The starting design was a 64-residue helical minibinder that sat against bacterial small ribosomal subunit protein uS8, with its second helix supplying much of the contact.

Target: MSMQDLMSDFVARINNSILAKNNNCEVLKNNLVINVTNKLTKLGYFESFEIRERTVNVVINLNKIKKIKRMSKPGRRVYTSYSDIPKLFGGHGFYVLSTSKGVLTNIEANASKSGGELLFSIF

Starting binder: MSAAELMRRYSIEQLAAHFASLKGVSVEDLSVDDAVEEMRDLLPGASEEDLEEFRRLFRRRFGQ

The two are predicted to dock like this:
């Protein structure tokens, strides 16, 4: 894992905790990780989180979250307009985007006409 | 974007799942009134005509 991509590390650590059926997960902190963590907590995928000096401790809702799939990566960033966000196969879950209006789901990005970086899908 | 455009882009099931998540309930437990409240919050400028159409689609799909 590159130290330049804490979002990919975040996704990997959360997925590893889900596989281990361990709801306690500690991730490395930056502003984007904090904002994503807060958004996933509001959506009910996380039960709670605690911001620490260099990390965020996340309590995962193992009854709701199944998987996170990383979309945009260092070396191959994925950006989209609000109108061009890809469809989710099966119609379940959400995309999570980093936009000028903050961290949004695909539905919120469409509603606010905000495009941005397509961070990951979650279901 | 208008509520009508949003309803053309997303199925009622996808919208309901999003709103149920925000309310901390399952889709089966999401009331039509709570779903309409979430639609208003998402689209503050939504017309009453569009909100009534969303209400009708929600009731048709989920039996409320």
């Amino acid at each position: 894992m590159s130290m330049q991509d804490l979002m990919s590390d975040f996704v990997a650590r959360i997925n590893n905790s889900i596989l281990a059926k361990n709801n306690n997960c500690e991730v490395l902190k930056n502003n984007l990780v904090i904002n994503v963590t807060n958004k996933l907590t509001k959506l009910g995928y996380f039960e709670s989180f605690e911001i620490r000096e260099r990390t965020v401790n996340v309590v995962i809702n193992l009854n709701k979250i199944k998987k996170i799939k990383r979309m945009s990566k260092p070396g191959r960033r994925v950006y989209t307009s609000y109108s061009d966000i890809p469809k989710l196969f099966g119609g379940h879950g959400f995309y999570v985007l980093s936009t000028s209006k903050g961290v949004l789901t695909n539905i919120e990005a469409n509603a606010s006409k905000s495009g941005g970086e397509l961070l990951f899908s979650i279901f | 974007m208008s509520a009508a455009e949003l309803m053309r882009r997303y199925s009622i099931e996808q919208l309901a799942a999003h709103f149920a998540s925000l309310k901390g309930v399952s889709v089966e437990d999401l009331s039509v009134d709570d779903a309409v409240e979430e639609m208003r919050d998402l689209l503050p400028g939504a017309s009453e005509e569009d909100l009534e159409e969303f209400r009708r689609l929600f009731r048709r799909r989920f039996g409320q």

Binder Tyr10, Leu15 and His18 gathered around target Ile107, while binder Met1, Leu42 and Leu43 lay against target Ala111. Binder Arg9 and Tyr10 hydrogen-bonded to target Asn110, and binder Ser21 and Leu22 reached the target's own Leu43. All structures and effects here were computed, and none was confirmed by experiment. Each round mutated the parent sequence, meaning the best design so far.

In round 1, predicted binding by L15I+S21Y fell far behind that of the parent sequence. Binder Leu15 had rested on target Ile107, and binder Ser21 had touched target Leu43 and hydrogen-bonded to Lys64. The mutant could not be placed reliably, and neither mutation could be singled out.

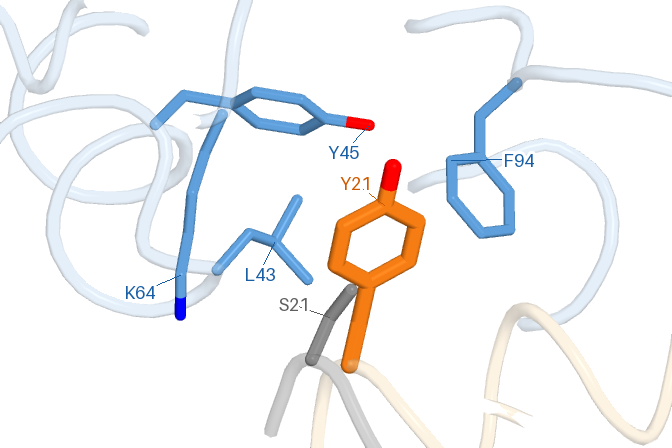
S21Y is shown with the old side chain in gray, the new one in orange, and target Leu43, Tyr45, Lys64 and Phe94 in blue. Dashes in these pictures mark polar contacts in a single prediction; a bond that most other predictions lack is treated as absent in the text.

R9Y+H18Y had essentially no predicted effect on binding. Binder Tyr9 kept contact with target Asn110 but lost the arginine's hydrogen bonds to it and to the Ser83 and Ile85 backbone. Binder Tyr18 traded target Thr105 for Leu43 and hydrogen-bonded to Glu108. Gains may have offset losses, and the pair was not kept.

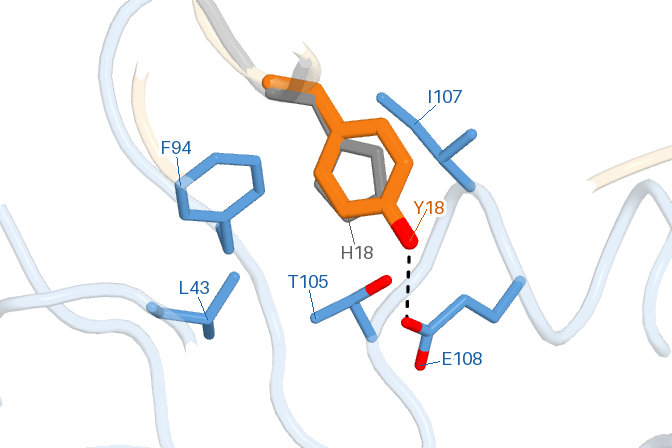
H18Y is shown among target Phe94, Thr105, Ile107 and Glu108.

L6V+Q14V was predicted to be highly detrimental relative to the parent sequence. Binder Leu6 had only grazed target Ile107, Asn110 and Ala111, and binder Gln14 had leaned on target Gly91. No dependable complex emerged. Both sites were helical, so valine's poor helix propensity may have contributed.

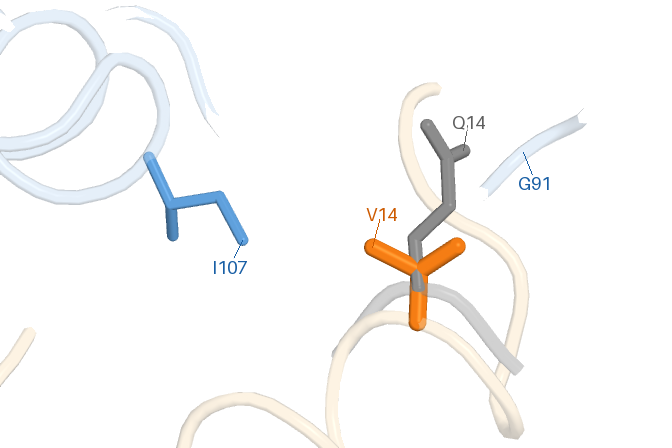
Q14V appears beside target Gly91 and Ile107.

Computationally, the binder carrying Q14S+L43F bound comparably to the parent sequence, which stayed in place. Binder Ser14 hardly reached target Gly91, while binder Phe43 still met target Ala111. Binder Met1 and Leu6 gained interactions with target Asn110, perhaps compensating as binder Arg9 let go of that residue and Tyr10 lost its hydrogen bond to the target Asn106 backbone.

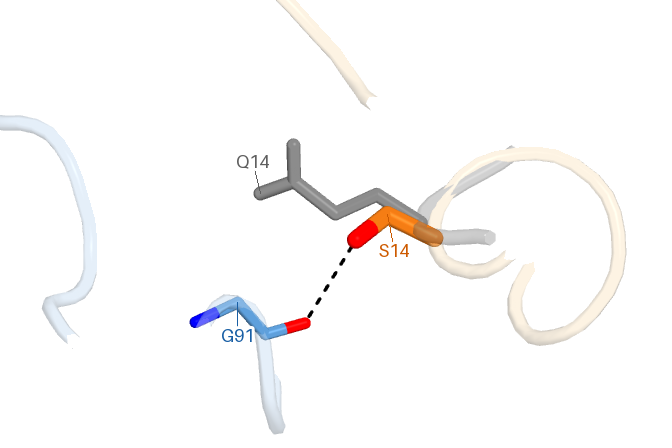
Q14S is drawn next to target Gly91.

In round 5, L42V+L43F had lower predicted affinity than the parent sequence. Binder Leu42 had covered target Glu108 and Ala111, whereas the shorter valine only brushed Ala111. Binder Arg9 and Tyr10 lost the same bonds as in round 4. Since L43F had been tolerated there, the valine was the likelier cause, though it was not tested alone.

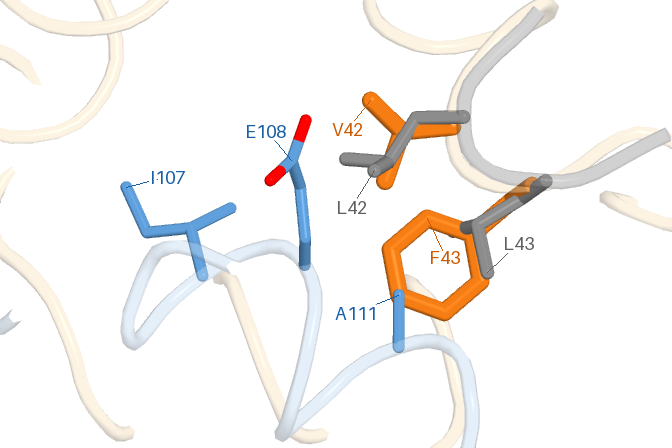
L42V+L43F is shown with target Ile107, Glu108 and Ala111.

When H18M was modeled, the complex was destabilized. Methionine touched the same target residues as histidine (Phe94, Thr105, Ile107 and Glu108), so the contacts did not explain the drop. A flat ring with some polarity may suit this partly polar patch better than a flexible hydrophobic chain.

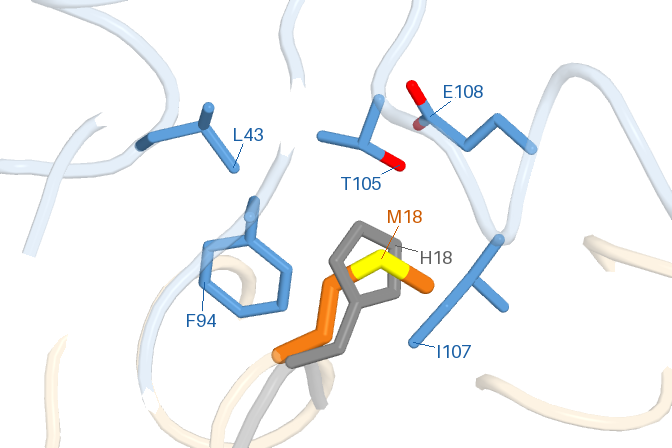
H18M appears among target Phe94, Thr105, Ile107 and Glu108.

Computed binding by R9W+S21V trailed the parent sequence by a wide margin, with no trustworthy arrangement of the chains. The pair replaced binder side chains that had hydrogen-bonded to separate target regions, around Asn110 and at Lys64, and their effects could not be separated.

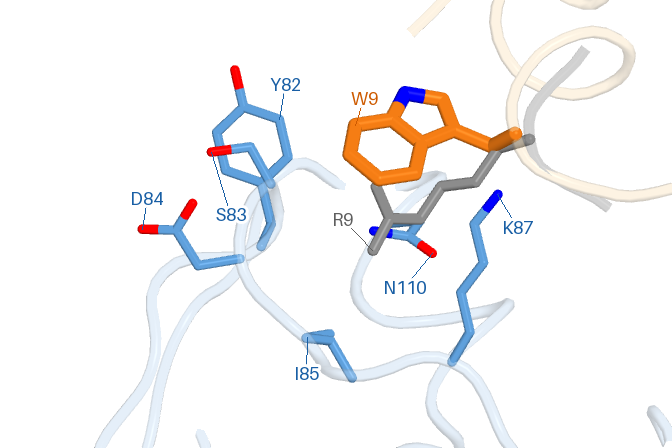
R9W is drawn near target Tyr82, Ser83, Ile85 and Asn110.

R9P+Y10E was strongly unfavorable in the prediction and gave no credible complex. Proline can disrupt a helix, and glutamate removed the binder ring that had lain across target Asn106, Ile107 and Asn110 while hydrogen-bonding to both asparagines. Either change might have sufficed.

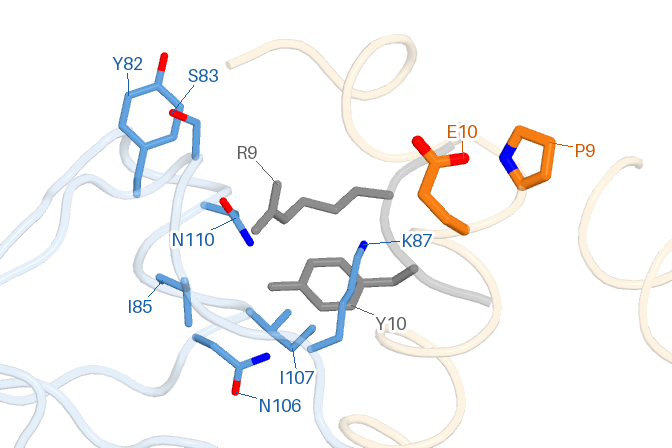
R9P+Y10E is shown with target Ser83, Ile85, Asn106, Ile107 and Asn110.

In round 9, S21A+L22M was predicted to be roughly neutral and was not carried forward. Binder Ala21 still touched target Leu43 without the hydrogen bond to Lys64, and binder Met22 shifted from target Leu43 to Lys42. This suggested that the serine's hydrogen bond was dispensable.

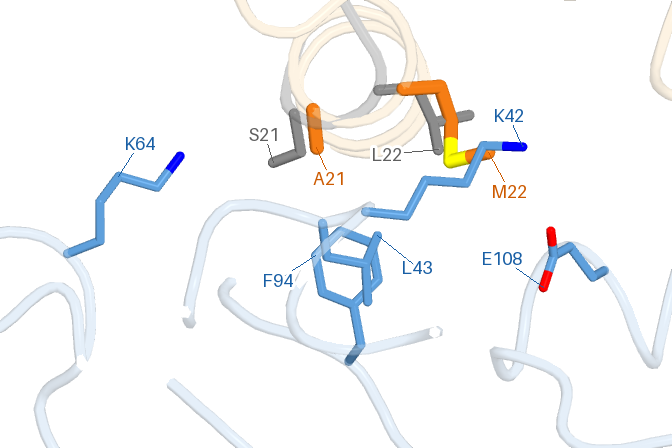
S21A+L22M appears beside target Lys42, Leu43 and Lys64.

Computationally, L6V+L43P bound far less favorably than the parent sequence and had no well-defined position on the target. Both binder leucines had been near target Ala111. This was another large drop involving L6V, although proline could also have distorted the binder loop.

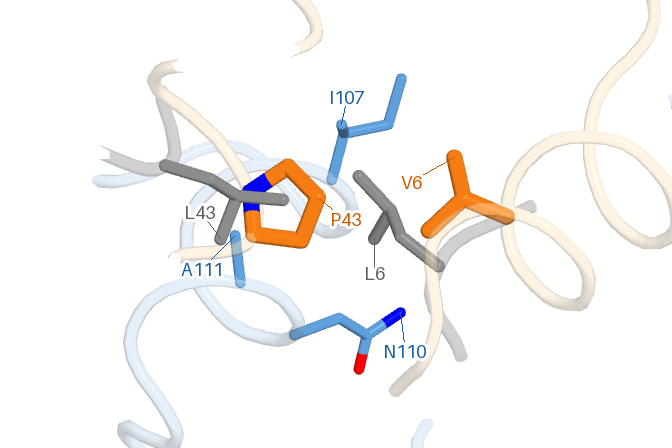
L6V+L43P is drawn with target Ile107, Asn110 and Ala111.

For L6F+L43Y, expected affinity was much lower than for the parent sequence. The same binder sites now held aromatic rings. These may have fitted poorly around target Ala111, but there was no reliable structure to check.

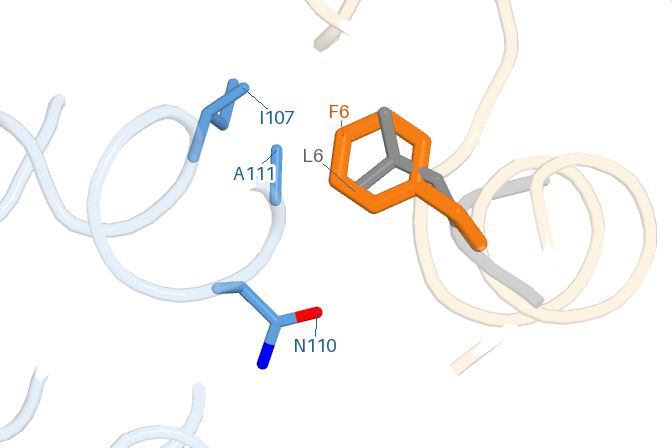
L6F is shown near target Ile107, Asn110 and Ala111.

Modeling L15I+L43F in round 12 gave a less stable complex. Binder Ile15 only skimmed target Ile107, where leucine had packed, suggesting that side-chain branching mattered. Binder Phe43 stayed on target Ala111, but as in the earlier L43F pairs, binder Arg9 lost target Asn110 and binder Tyr10 lost its bond to the target Asn106 backbone.

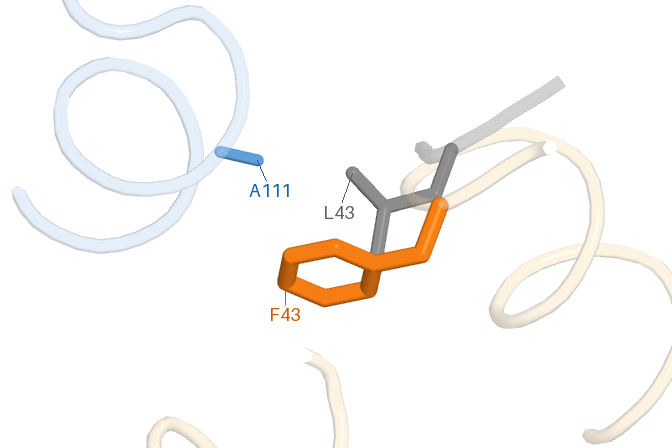
L43F appears next to target Ala111.

Predicted binding by L6K lagged far behind the parent sequence, and no convincing docked position remained. This single mutation showed that binder Leu6 was more sensitive than its slight target contact implied. With the valine and phenylalanine variants also faring badly, leucine's shape and hydrophobicity may have helped organize the binder itself.

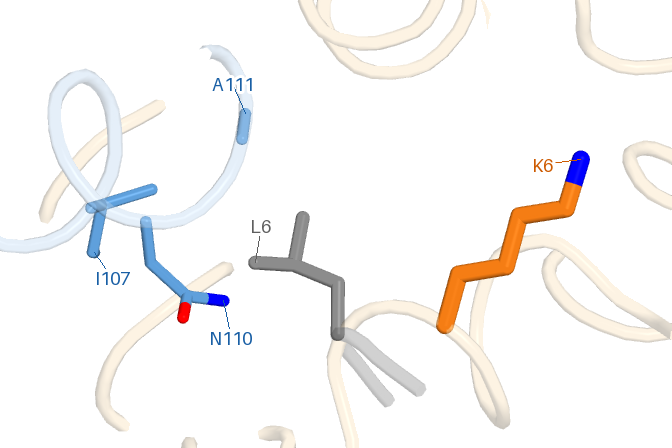
L6K is drawn beside target Ile107, Asn110 and Ala111.

H18R was computed to be very unfavorable, leaving the binder's placement uncertain. Although target Glu108 offered an opposite charge, binder His18 had also nestled against target Phe94 and Ile107. A long, charged side chain probably suited those neighbors poorly, consistent with a preference for a ring here.

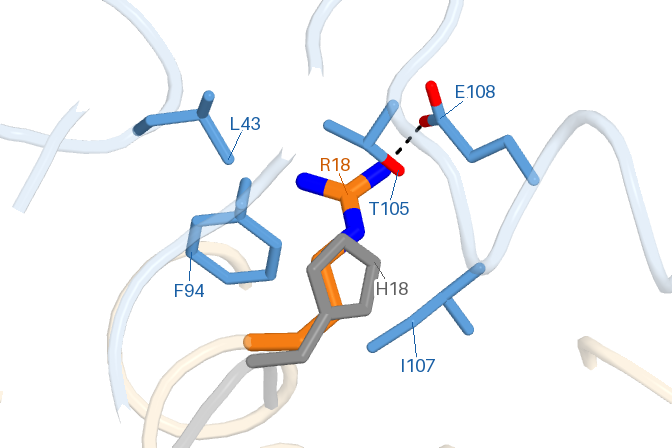
H18R is shown among target Phe94, Thr105, Ile107 and Glu108.

In round 15, A17I+S21L was predicted to be beneficial and became the new parent sequence. Binder Ala17 had scarcely reached target Phe94, whereas isoleucine packed against both His92 and Phe94. Binder Leu21 gave up the bond to target Lys64, kept target Leu43, and added Tyr45 and Phe94. Binder Gln14 also exchanged its contact with target Gly91 for a hydrogen bond to the Gly93 backbone. Covering this aromatic patch with larger aliphatic side chains plausibly drove the gain, but the credit belonged to the pair.

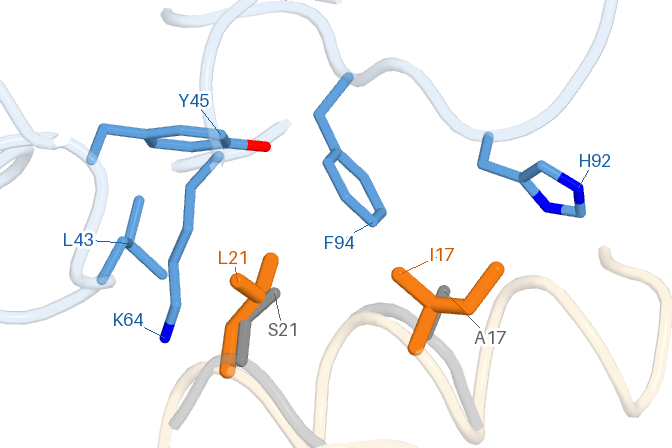
A17I+S21L appears with target Leu43, Tyr45, Lys64, His92 and Phe94.

Computationally, the binder carrying L21F+L43I bound much worse than this new parent sequence and could not be positioned with confidence. Phenylalanine may have been too bulky for the space binder Leu21 filled among target Leu43, Tyr45 and Phe94, echoing the tyrosine in round 1. Both aromatics, however, came with a second mutation.

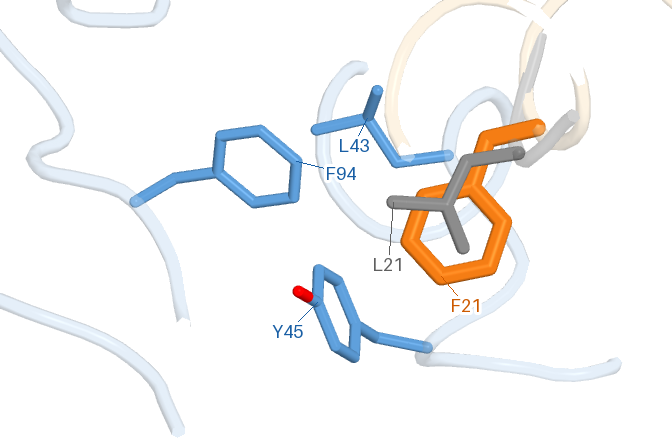
L21F is drawn among target Leu43, Tyr45 and Phe94.

R9Q+L21T had far lower predicted affinity than the parent sequence, with no settled binding geometry. Threonine at binder position 21 offered less hydrophobic surface to target Tyr45 and Phe94, while glutamine replaced the hydrogen-bonding binder Arg9. Small residues at 21 had supported a complex before, so size alone did not explain the collapse.

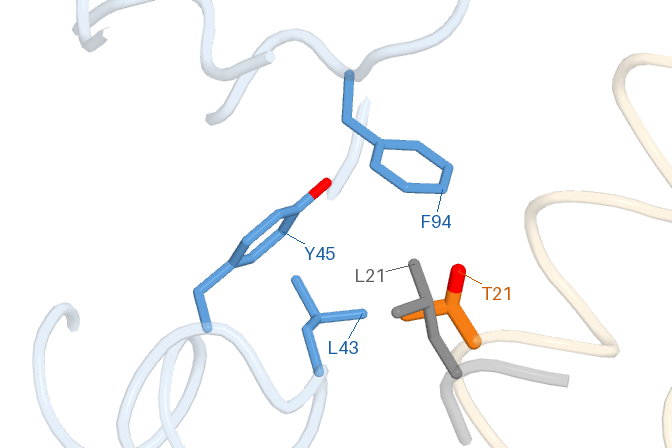
L21T is shown beside target Leu43, Tyr45 and Phe94.

When R9A+L43F was modeled, the complex was weakened. Binder Ala9 made no lasting target contact, and binder Phe43 simply remained on target Ala111. Binder Met1 gained a backbone bond to target Asn110 but left Tyr82, and binder Tyr10 again lost its bond to the target Asn106 backbone. Removing the polar side chain at position 9 may have contributed.

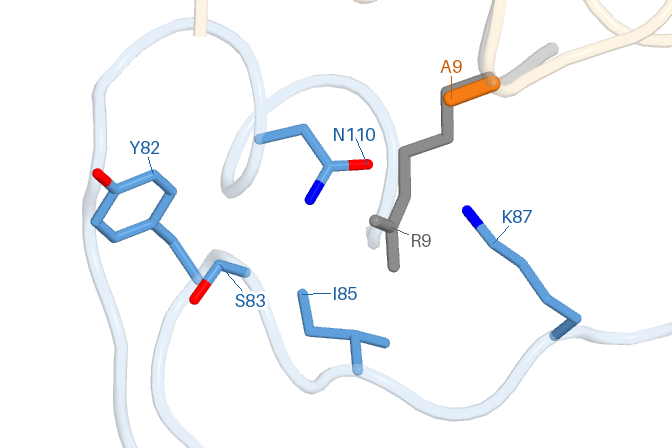
R9A appears near target Tyr82, Ser83, Ile85 and Asn110.

In round 19, predicted binding by R9N far surpassed that of the parent sequence, and the mutation was kept. Binder Asn9 retained a hydrogen bond to target Asn110 while dropping those to the Ser83 and Ile85 backbone. Binder Leu6 settled onto target Ala111, although binder Tyr10 and Gln14 lost their hydrogen bonds to target Asn110 and Gly93, respectively. The contacts did not readily explain so large a gain. One possibility is that a short, neutral amide let the binder seat better than the long, charged arginine had.

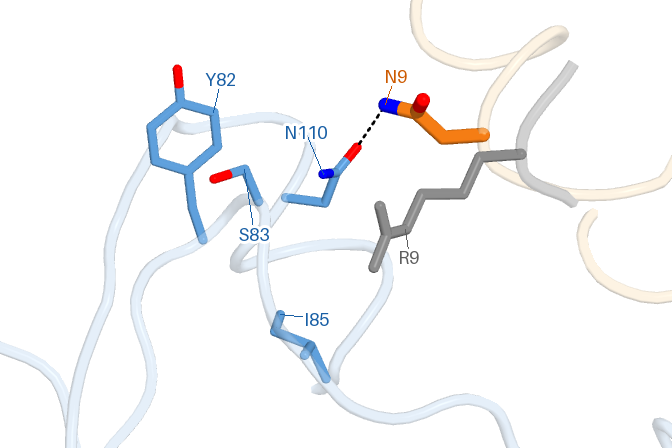
R9N is drawn with target Tyr82, Ser83, Ile85 and Asn110.

The best design overall carried R9N+A17I+S21L. It had a confidently modeled interface and was predicted to bind far better than the starting design.

Final binder: MSAAELMRNYSIEQLAIHFALLKGVSVEDLSVDDAVEEMRDLLPGASEEDLEEFRRLFRRRFGQ

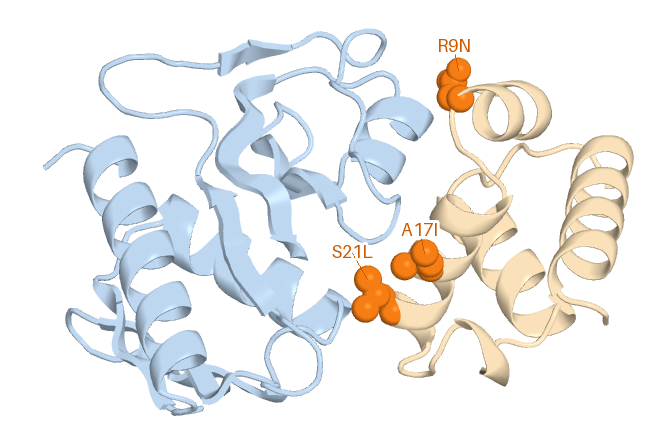
The whole final complex is shown with the target in pale blue, the binder in pale orange, and the R9N+A17I+S21L side chains as orange spheres.

For this target, the predictions favored hydrophobic coverage of two neighboring patches, edged with hydrogen bonds. The target's Tyr45, His92 and Phe94 suited medium-sized aliphatic side chains, supplied by binder Ile17 and Leu21, with binder Leu22 alongside on target Leu43. Around target Ile107 and Ala111, the best design kept binder Met1 and leucines at 6, 15, 42 and 43. Binder His18 bridged the patches and hydrogen-bonded to target Thr105, at a site that appeared to prefer a polar ring. At the target's asparagines, the favored arrangement was a short amide at binder position 9 for Asn110, with binder Tyr10 bonding to the target Asn106 backbone.

The predictions argued most directly against lysine at binder position 6 and methionine or arginine at 18. Paired mutations gave less certain warnings against other replacements of binder Leu6, beta-branched residues at 15 or 42, aromatic or beta-branched residues at 21, proline at 9 or 43, and glutamate at 10. They also gave little reason to preserve every hydrogen bond, since both improvements gave some up while gaining hydrophobic contact.